The target was the molybdopterin synthase sulfur carrier subunit from the Bacteroidota/Chlorobiota group.

Target sequence: MMVTVRLPGSLRSFAGNKSECSMDGATVDEVLQNLTKQYAGLRFQLYAESGELRRFVNIFVNKDDIRGLHAGHTNVRTGDVISIIPSIAGG

Starting antibody Fv, numbered sequentially along each chain: VH: EVQLQQSGAELVKPGASVKLSCTASGFTDTDYVDHWVKQRPEQGLEWIGRINTLLGIIKYDPKFQGKATITADTSSNSAYLQLSSLTSEDTAVYYCSRKEFFSTDEYWGQGTLVTVSA VL: DIQMTQSPSSLSASLGGKVTITCKASQDIDKELAWYQHKPGKGPRLLIHYAKVLQPGIPSRFSGSGSGRDYSFSISNLEPEDIATYYCLQWYDLRTFGGGTKLEIK

Here is the predicted structure of the unmutated complex.
């Protein structure tokens, strides 16, 4: 599945200054794995040392927060948009 | 396909040390976090600690600080738990588990029984 | 260190029935809680992640809910294969298991 990943301004310097990337994957987990394989600097921006997604990093598939769906197991389809949105409260 | 295989049962004397192993097969060559968990006879599960292989960071539950030493060998796809200064309180089944970075999936070994007996 | 208080310690229920297990954390853990099934001779099995998210292959008769400090886990339409001990686990700061709930089906 080919999806678009939208990056917030604060993360673009870790991804070649791109605001969007095309990534392959069948689930959110697979897309994020492929994204961070290509842009290793994003790894620490998205994940804590525990290996869990940082509390202040929100992942949306289209308009839906994945924590309200199936978290990393959330399926994606070609043409879906994954948005990475830092929480305002966390910074 | 994906499997965590733990080392065989151990019968050891008080005051000794033991080193348990957990070897993974069928995993992709990615970063992961390995966890160790203890279960005493007729008791619940207790988390011992974890090793993050990407960062080289090891964390322990304070209860196991000084008792347990967690290491890993990525070349053999193995994790290790060493228990020191064994007492009867260390008699338990010890489980390893692995969570790959960027995944909510977890895998568990079958458990290793350690019996500490004089 | 975060303590997890799990209730009850044991349950007995009929096939086809429903049971509910609770866990209370010593502090707000922001839904960073999982539920595990453990059967003798096997490693634990992750059922629910992030308080309510079912793992792939887990039947929908398992469910979880809660927020803050208070979390619940339910099994509906009980089947013989559900005989096990169930644990909550917080992963907000390090990890802590609840004391466990042994489920028997009469």
């Amino acid at each position: 599945m080919m999806v678009t990943v939208r990056l917030p301004g604060s993360l673009r310097s870790f991804a070649g200054n791109k605001s969007e990337c095309s990534m392959d994957g069948a689930t959110v987990d697979e897309v994020l794995q492929n994204l961070t394989k290509q842009y290793a600097g994003l790894r620490f921006q998205l994940y804590a040392e525990s290996g869990e997604l940082r509390r202040f990093v929100n992942i949306f598939v289209n308009k839906d927060d994945i924590r309200g769906l199936h978290a990393g197991h959330t399926n994606v389809r070609t043409g879906d948009v994954i948005s990475i949105i830092p929480s305002i409260a966390g910074g | 396909e994906v499997q965590l295989q733990q080392s065989g049962a151990e019968l050891v004397k008080p005051g000794a040390s033991v080193k348990l192993s957990c070897t993974a097969s069928g995993f992709t060559d990615t970063d992961y976090v390995d966890h160790w968990v203890k279960q005493r006879p007729e008791q619940g599960l207790e988390w011992i600690g974890r090793i993050n292989t990407l960062l080289g960071i090891i964390k322990y539950d304070p209860k196991f600080q000084g008792k347990a030493t967690i290491t890993a060998d990525t070349s053999s796809n193995s994790a290790y738990l060493q228990l020191s200064s064994l007492t009867s309180e260390d008699t338990a089944v010890y489980y390893c588990s692995r969570k790959e970075f960027f995944s909510t999936d977890e895998y568990w070994g079958q458990g290793t029984l350690v019996t500490v007996s004089a | 260190d975060i303590q997890m208080t799990q209730s009850p310690s044991s349950l007995s229920a009929s096939l086809g029935g429903k049971v509910t297990i609770t866990c209370k954390a010593s502090q707000d853990i922001d839904k960073e809680l999982a539920w595990y099934q453990h059967k003798p001779g096997k490693g634990p099995r992750l059922l629910i992640h992030y308080a309510k998210v079912l793992q792939p292959g887990i039947p929908s008769r398992f469910s979880g809910s809660g927020s803050g400090r208070d979390y619940s886990f339910s099994i509906s339409n009980l089947e013989p294969e559900d005989i096990a001990t169930y644990y909550c686990l917080q992963w907000y700061d390090l990890r802590t298991f609840g004391g466990g709930t042994k489920l028997e089906i009469k």

All structures and binding outcomes here were predicted from modelled interfaces, not measured.

## Variant 1: VL 50 and 92

VL p.Tyr50Asp + p.Tyr92Gln replaced rings that lay against target Arg67 and Arg55, respectively; the Tyr92 backbone also hydrogen-bonded to Arg55. The interface was predicted to be far less stable than in the starting design, which remained the reference. No reliable pose emerged. Losing aromatic packing against the arginines may have mattered, but neither change was tested alone.

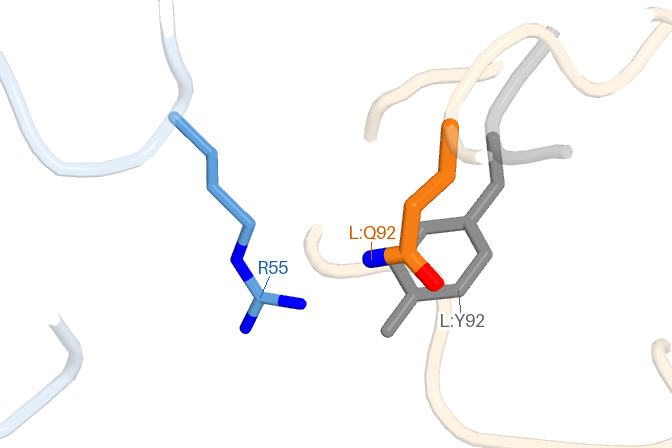
VL p.Tyr92Gln beside target Arg55, with the old side chain gray, the new one orange and target residues blue. These views use one predicted model apiece and draw its polar contacts as dashes; the text counts only contacts that most of the models share.

## Variant 2: VH 104

VH p.Thr104Ser altered a residue that touched and hydrogen-bonded to target His73, while its backbone bonded to target Asp29. Predicted binding persisted about unchanged, and the reference stayed. Serine kept the packing and backbone bond but exchanged the His73 hydrogen bond for another to Asp29, perhaps an even trade. VH Leu54 lost contact with target Arg43.

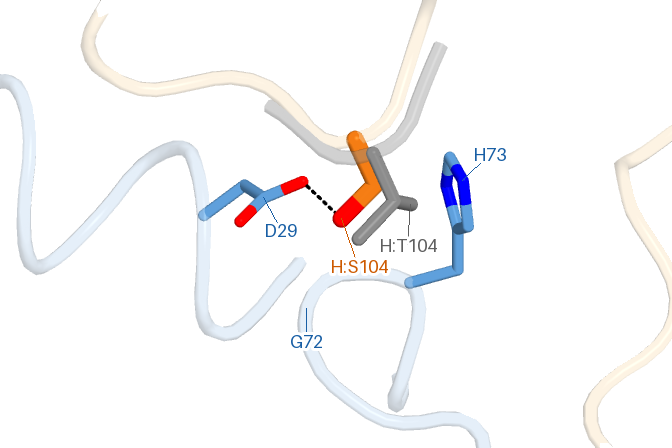
VH p.Thr104Ser with target Asp29, Gly72 and His73.

## Variant 3: VL 32

VL p.Glu32Trp replaced a glutamate that rested against target Arg55 in a salt bridge. Compared with the reference, the computed outcome was a large loss. The binder could not be placed with confidence; tryptophan's rigid double ring may have been too bulky here.

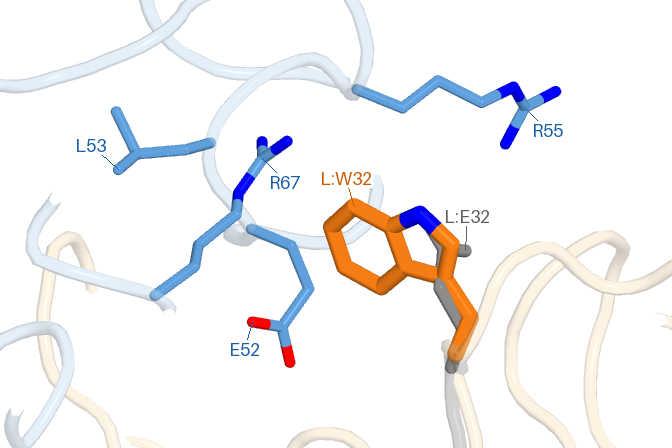
VL p.Glu32Trp with target Glu52, Leu53, Arg55 and Arg67.

## Variant 4: VH 50 and 57

VH p.Arg50Lys + p.Ile57Val changed two neighbours of target Glu49. Arg50 had formed a salt bridge with it and touched target Ser50, while Ile57 lay against it. The binder's modelled hold loosened sharply, leaving no dependable pose. Both shorter side chains may have reached Glu49 poorly, though their effects could not be separated.

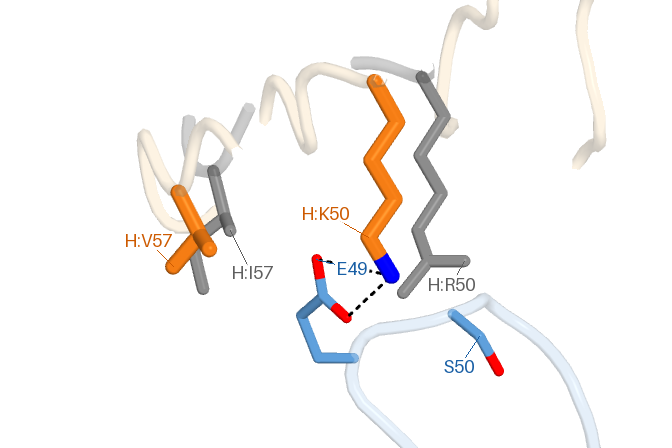
VH p.Arg50Lys + p.Ile57Val with target Glu49 and Ser50.

## Variant 5: VH 104 and VL 55

VH p.Thr104Ser + VL p.Gln55Leu replaced two hydrogen-bond partners of target His73. Predicted binding stayed about level with the reference, and neither change was kept. Both new residues touched His73 without bonding to it, and the VH 104 backbone bond to target Asp29 disappeared. Packing apparently sufficed here.

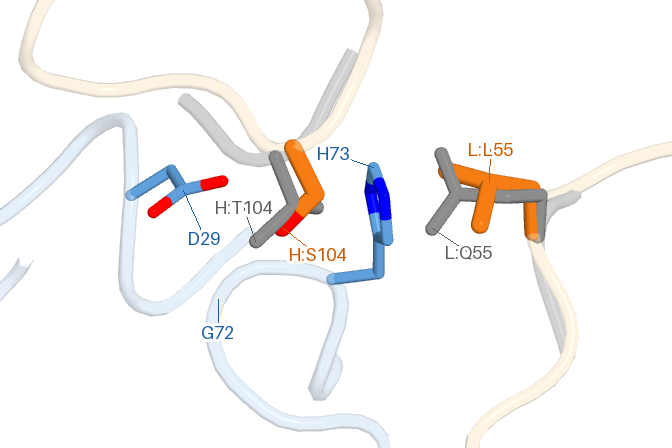
VH p.Thr104Ser + VL p.Gln55Leu with target Asp29, Gly72 and His73.

## Variant 6: VH 103 and VL 50

VH p.Ser103His + VL p.Tyr50Arg changed a serine that grazed target Asp29 and the tyrosine against target Arg67. The modelled interface was less stable than the reference. Histidine only brushed target Asp29 and Gln33, and VH Asp29 gained a hydrogen bond to that glutamine. The new arginine still touched Arg67 but brought two positive charges together, a plausible though unisolated cause.

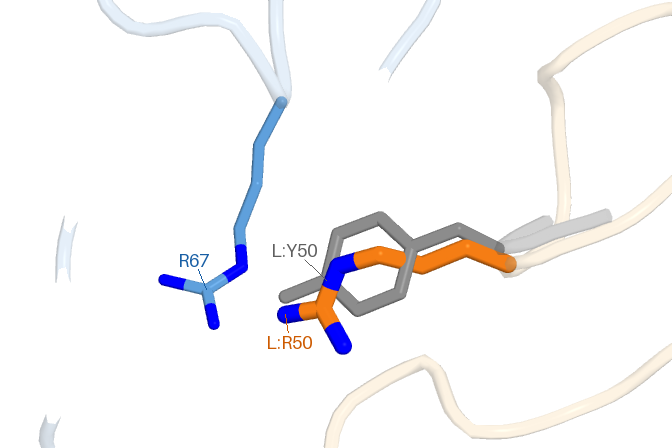
VL p.Tyr50Arg beside target Arg67.

## Variant 7: VL 53

VL p.Val53Gln replaced a valine nestled against target His70 and Ala71. Binding was predicted to deteriorate. With no trustworthy pose, the new contacts were unknown, but a compact nonpolar side chain may have suited this patch better than a longer polar one.

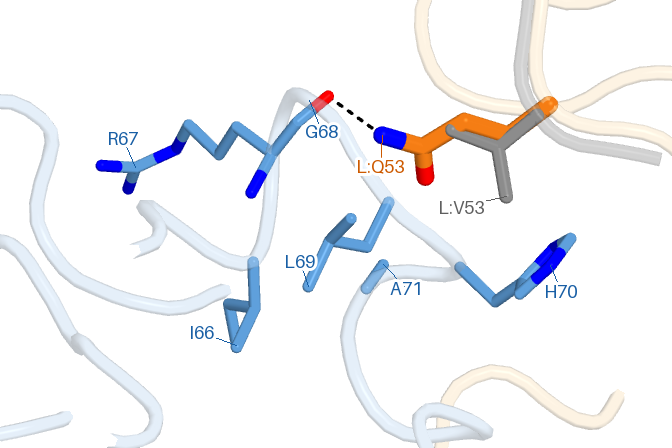
VL p.Val53Gln with target residues Ile66 through Ala71.

## Variant 8: VH 55 and VL 32

VH p.Leu55Tyr + VL p.Glu32Tyr replaced a leucine touching target Phe44 and Glu49 and the glutamate paired with target Arg55. The computed outcome was a gain, and this variant became the reference.

VH Tyr55 lay across target Phe44, Tyr47, Ala48 and Glu49, hydrogen-bonding to target Arg54 and the backbones of Phe44 and Tyr47. VL Tyr32 still touched Arg55, without the salt bridge. Elsewhere, VH Asp29 engaged target Gln33 and Arg43, and VH Asn52 gained packing against Glu49, while VH Lys99 lost its bond to the target Gly51 backbone. The ring and hydroxyl of Tyr55 offered a likely explanation, although neither change was isolated.

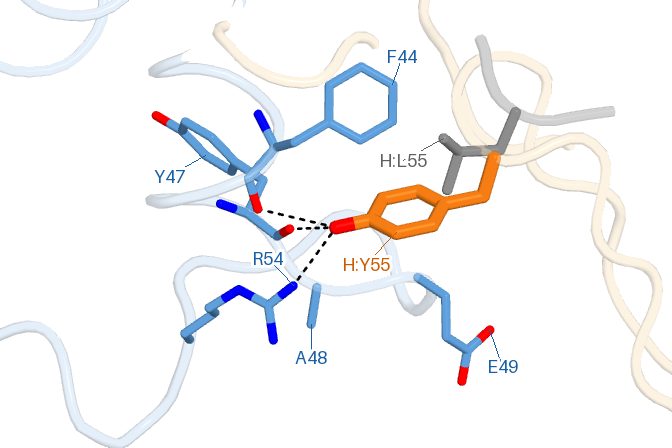
VH p.Leu55Tyr with target Phe44, Tyr47, Ala48, Glu49 and Arg54.

## Variant 9: VH 50 and VL 92

VH p.Arg50His + VL p.Tyr92Phe changed the arginine paired with target Glu49 and a tyrosine contacting target Arg55. The predicted hold loosened relative to the new reference. Phenylalanine preserved both the packing and the backbone bond, whereas histidine scarcely reached target Glu49 and Ser50. VL Arg95 also lost its salt bridge to target Glu52. The missing charge pairs probably contributed.

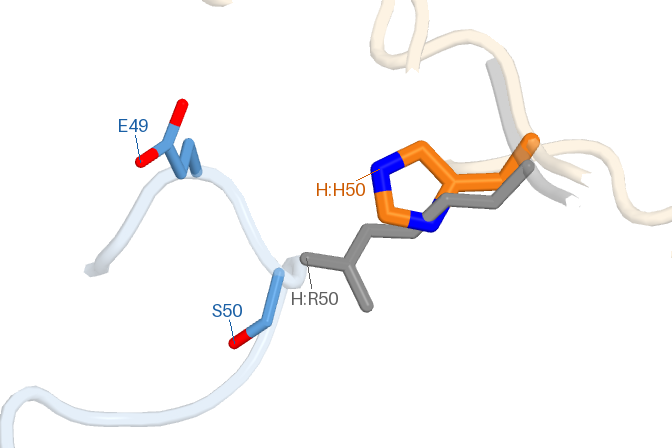
VH p.Arg50His with target Glu49 and Ser50.

## Variant 10: VH 31 and 33

VH p.Asp31Gln + p.Val33Gln replaced an aspartate salt-bridged to target Arg43 and a valine that skimmed target Ser50 and Gly51. Relative to the reference, computed binding deteriorated greatly. No reliable pose was available to explain it; crowding by the longer side chain at VH 33 was one possibility.

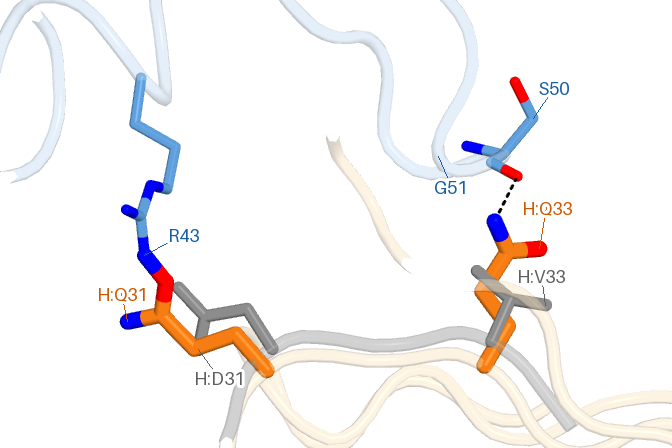
VH p.Asp31Gln + p.Val33Gln with target Arg43, Ser50 and Gly51.

## Variant 11: VH 50

VH p.Arg50His, now alone, replaced the arginine contacting target Glu49 and Ser50. The interface was predicted to be less stable. Histidine again hardly met either residue, and VH Thr104 lost its packing against target His73. This suggested that arginine's reach and charge mattered, and that this change could account for the loss in variant 9.

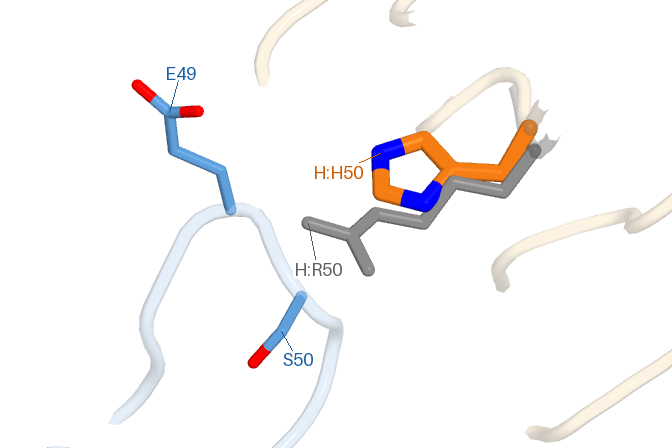
VH p.Arg50His beside target Glu49 and Ser50.

## Variant 12: VL 32

VL p.Tyr32Arg replaced the ring lying against target Arg55. Binding was expected to remain about the same, and tyrosine was retained. The arginine sat near the like charges of target Arg55 and Arg67, so the contacts did not explain why it was tolerated.

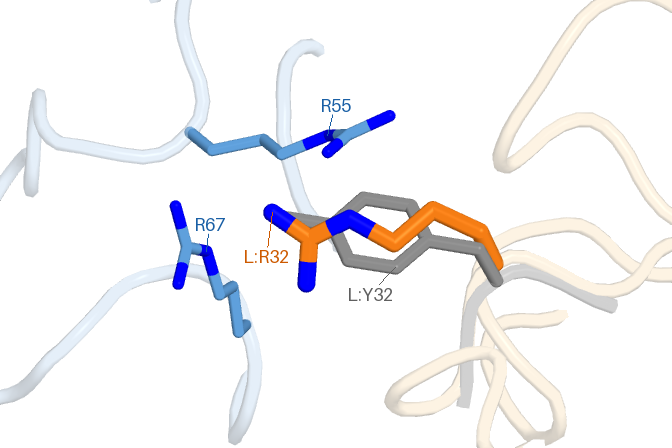
VL p.Tyr32Arg with target Arg55 and Arg67.

## Variant 13: VL 93

VL p.Asp93Gln changed a residue in marginal contact with target Arg55. The predicted outcome was a wash, and the reference stood. Glutamine was similarly peripheral, suggesting that the negative charge had contributed little.

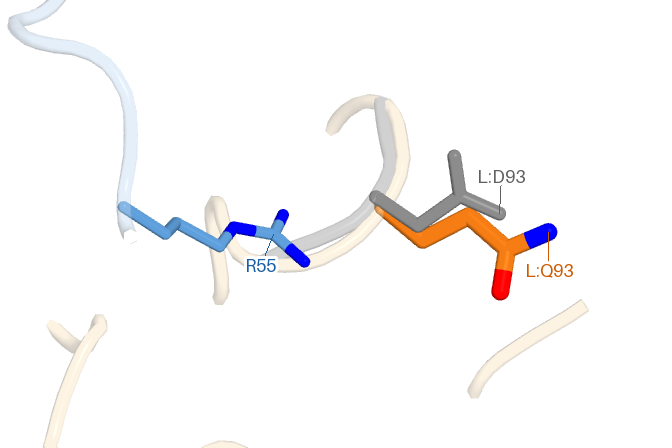
VL p.Asp93Gln beside target Arg55.

## Variant 14: VH 31

VH p.Asp31Leu replaced the aspartate salt-bridged to target Arg43. The modelled hold tightened, and this variant became the reference. Leucine rested against Arg43, although that arginine lost its salt bridge with VH Asp29 and its contact with VH Phe102. The bridge from VL Arg95 to target Glu52 also disappeared.

Arginine's long hydrocarbon stem can accept nonpolar packing, and leucine costs less to remove from water than aspartate. Together these may have outweighed the lost contacts.

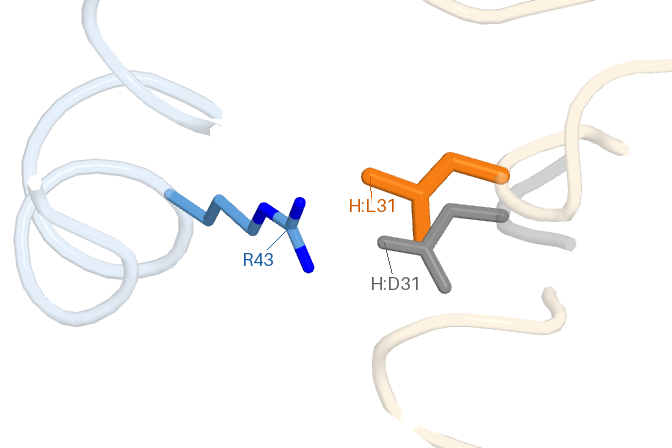
VH p.Asp31Leu beside target Arg43.

## Variant 15: VH 31 and 55

VH p.Leu31Gln + p.Tyr55Gln replaced the leucine on target Arg43 and the tyrosine spanning target Phe44, Tyr47, Ala48, Glu49 and Arg54. Relative to the reference, predicted binding deteriorated. Gln31 still touched Arg43, but Gln55 kept only the Phe44 and Glu49 packing. Among other shifts, VH Lys99 and Thr104 gained hydrogen bonds, while VH Asp29 and VL Leu54 lost theirs. Losing the tyrosine's network was a likely cause, though Gln31 may have contributed.

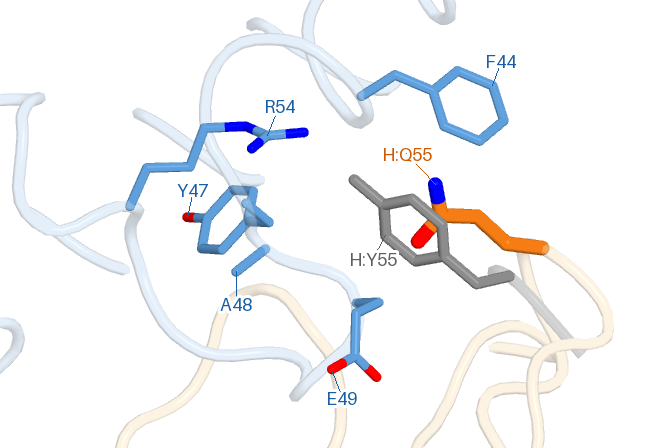
VH p.Tyr55Gln with target Phe44, Tyr47, Ala48, Glu49 and Arg54.

## Variant 16: VH 50 and 99

VH p.Arg50Lys + p.Lys99Asp changed the salt-bridge partner of target Glu49 and a lysine that by then only grazed target Glu52. The computed interface was far less stable, with no credible pose. Lysine may not have reproduced arginine's bonding geometry, and aspartate may have repelled this acidic loop.

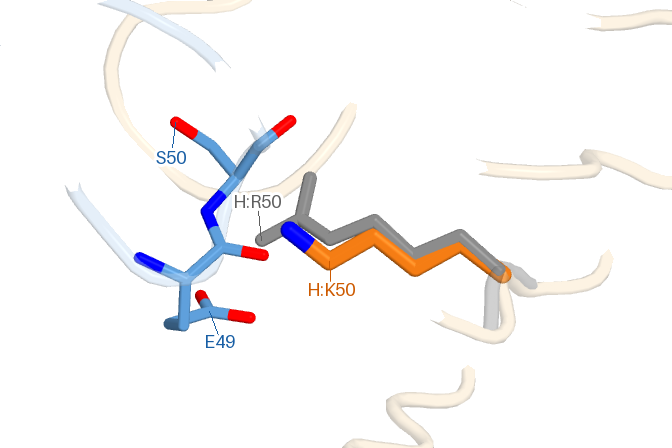
VH p.Arg50Lys, laid onto the earlier design's pose, with target Glu49 and Ser50.

## Variant 17: VH 57 and 101

VH p.Ile57Thr + p.Phe101Ile replaced an isoleucine now only brushing target Glu49 and a ring against target Tyr47 and Gly51. Binding was predicted to improve, and both changes were kept. Thr57 touched and hydrogen-bonded to Glu49, while Ile101 retained the ring's partners.

VH Lys99 regained its bond to the Gly51 backbone, and VH Phe102 traded target Leu32 for Thr36 and Arg43. VH Asn52 lost its Glu49 packing, and VH Tyr55 its bond to the target Phe44 backbone. A hydroxyl beside the Glu49 carboxylate plausibly helped, but the gain belonged to the pair.

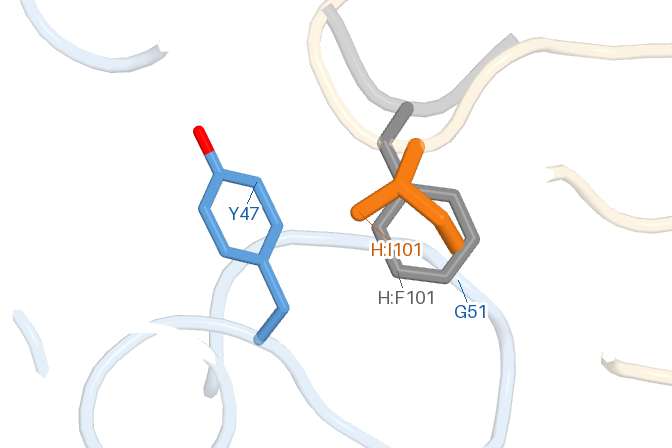
VH p.Phe101Ile with target Tyr47 and Gly51.

## The final design

Variant 17 was the best overall, with a confidently modelled interface and far better predicted binding than the start. It carried VH p.Asp31Leu + p.Leu55Tyr + p.Ile57Thr + p.Phe101Ile + VL p.Glu32Tyr.

Final sequence: VH: EVQLQQSGAELVKPGASVKLSCTASGFTDTLYVDHWVKQRPEQGLEWIGRINTLYGTIKYDPKFQGKATITADTSSNSAYLQLSSLTSEDTAVYYCSRKEIFSTDEYWGQGTLVTVSA VL: DIQMTQSPSSLSASLGGKVTITCKASQDIDKYLAWYQHKPGKGPRLLIHYAKVLQPGIPSRFSGSGSGRDYSFSISNLEPEDIATYYCLQWYDLRTFGGGTKLEIK

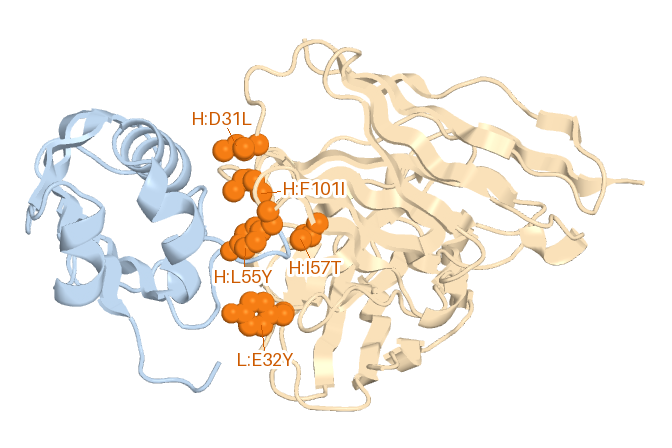
The final complex, with the target pale blue, the binder pale orange and side chains differing from the start as orange spheres.

## What the predictions favored

Around the target's Tyr47 to Glu52 loop, the predictions favored arginine at VH 50 to pair with Glu49. They also favored tyrosine at VH 55 for packing and hydrogen bonds, threonine at VH 57 and nonpolar isoleucine at VH 101, though each arrived with another change. VH Lys99 and VL Arg95 supplied positive charge near target Glu52.

Against target arginines, packing often served well: VH Leu31 on Arg43, VL Tyr32 and Tyr92 on Arg55, and VL Tyr50 on Arg67. Compact valine suited VL 53 beside target His70, while VH 104, VL 55 and VL 93 tolerated the changes tried.

The clearest things to avoid were histidine at VH 50, tryptophan at VL 32 and glutamine at VL 53. Paired changes also cautioned against lysine at VH 50, aspartate at VH 99, charged residues at VL 50, and glutamine at VH 31, 33 or 55 or VL 92.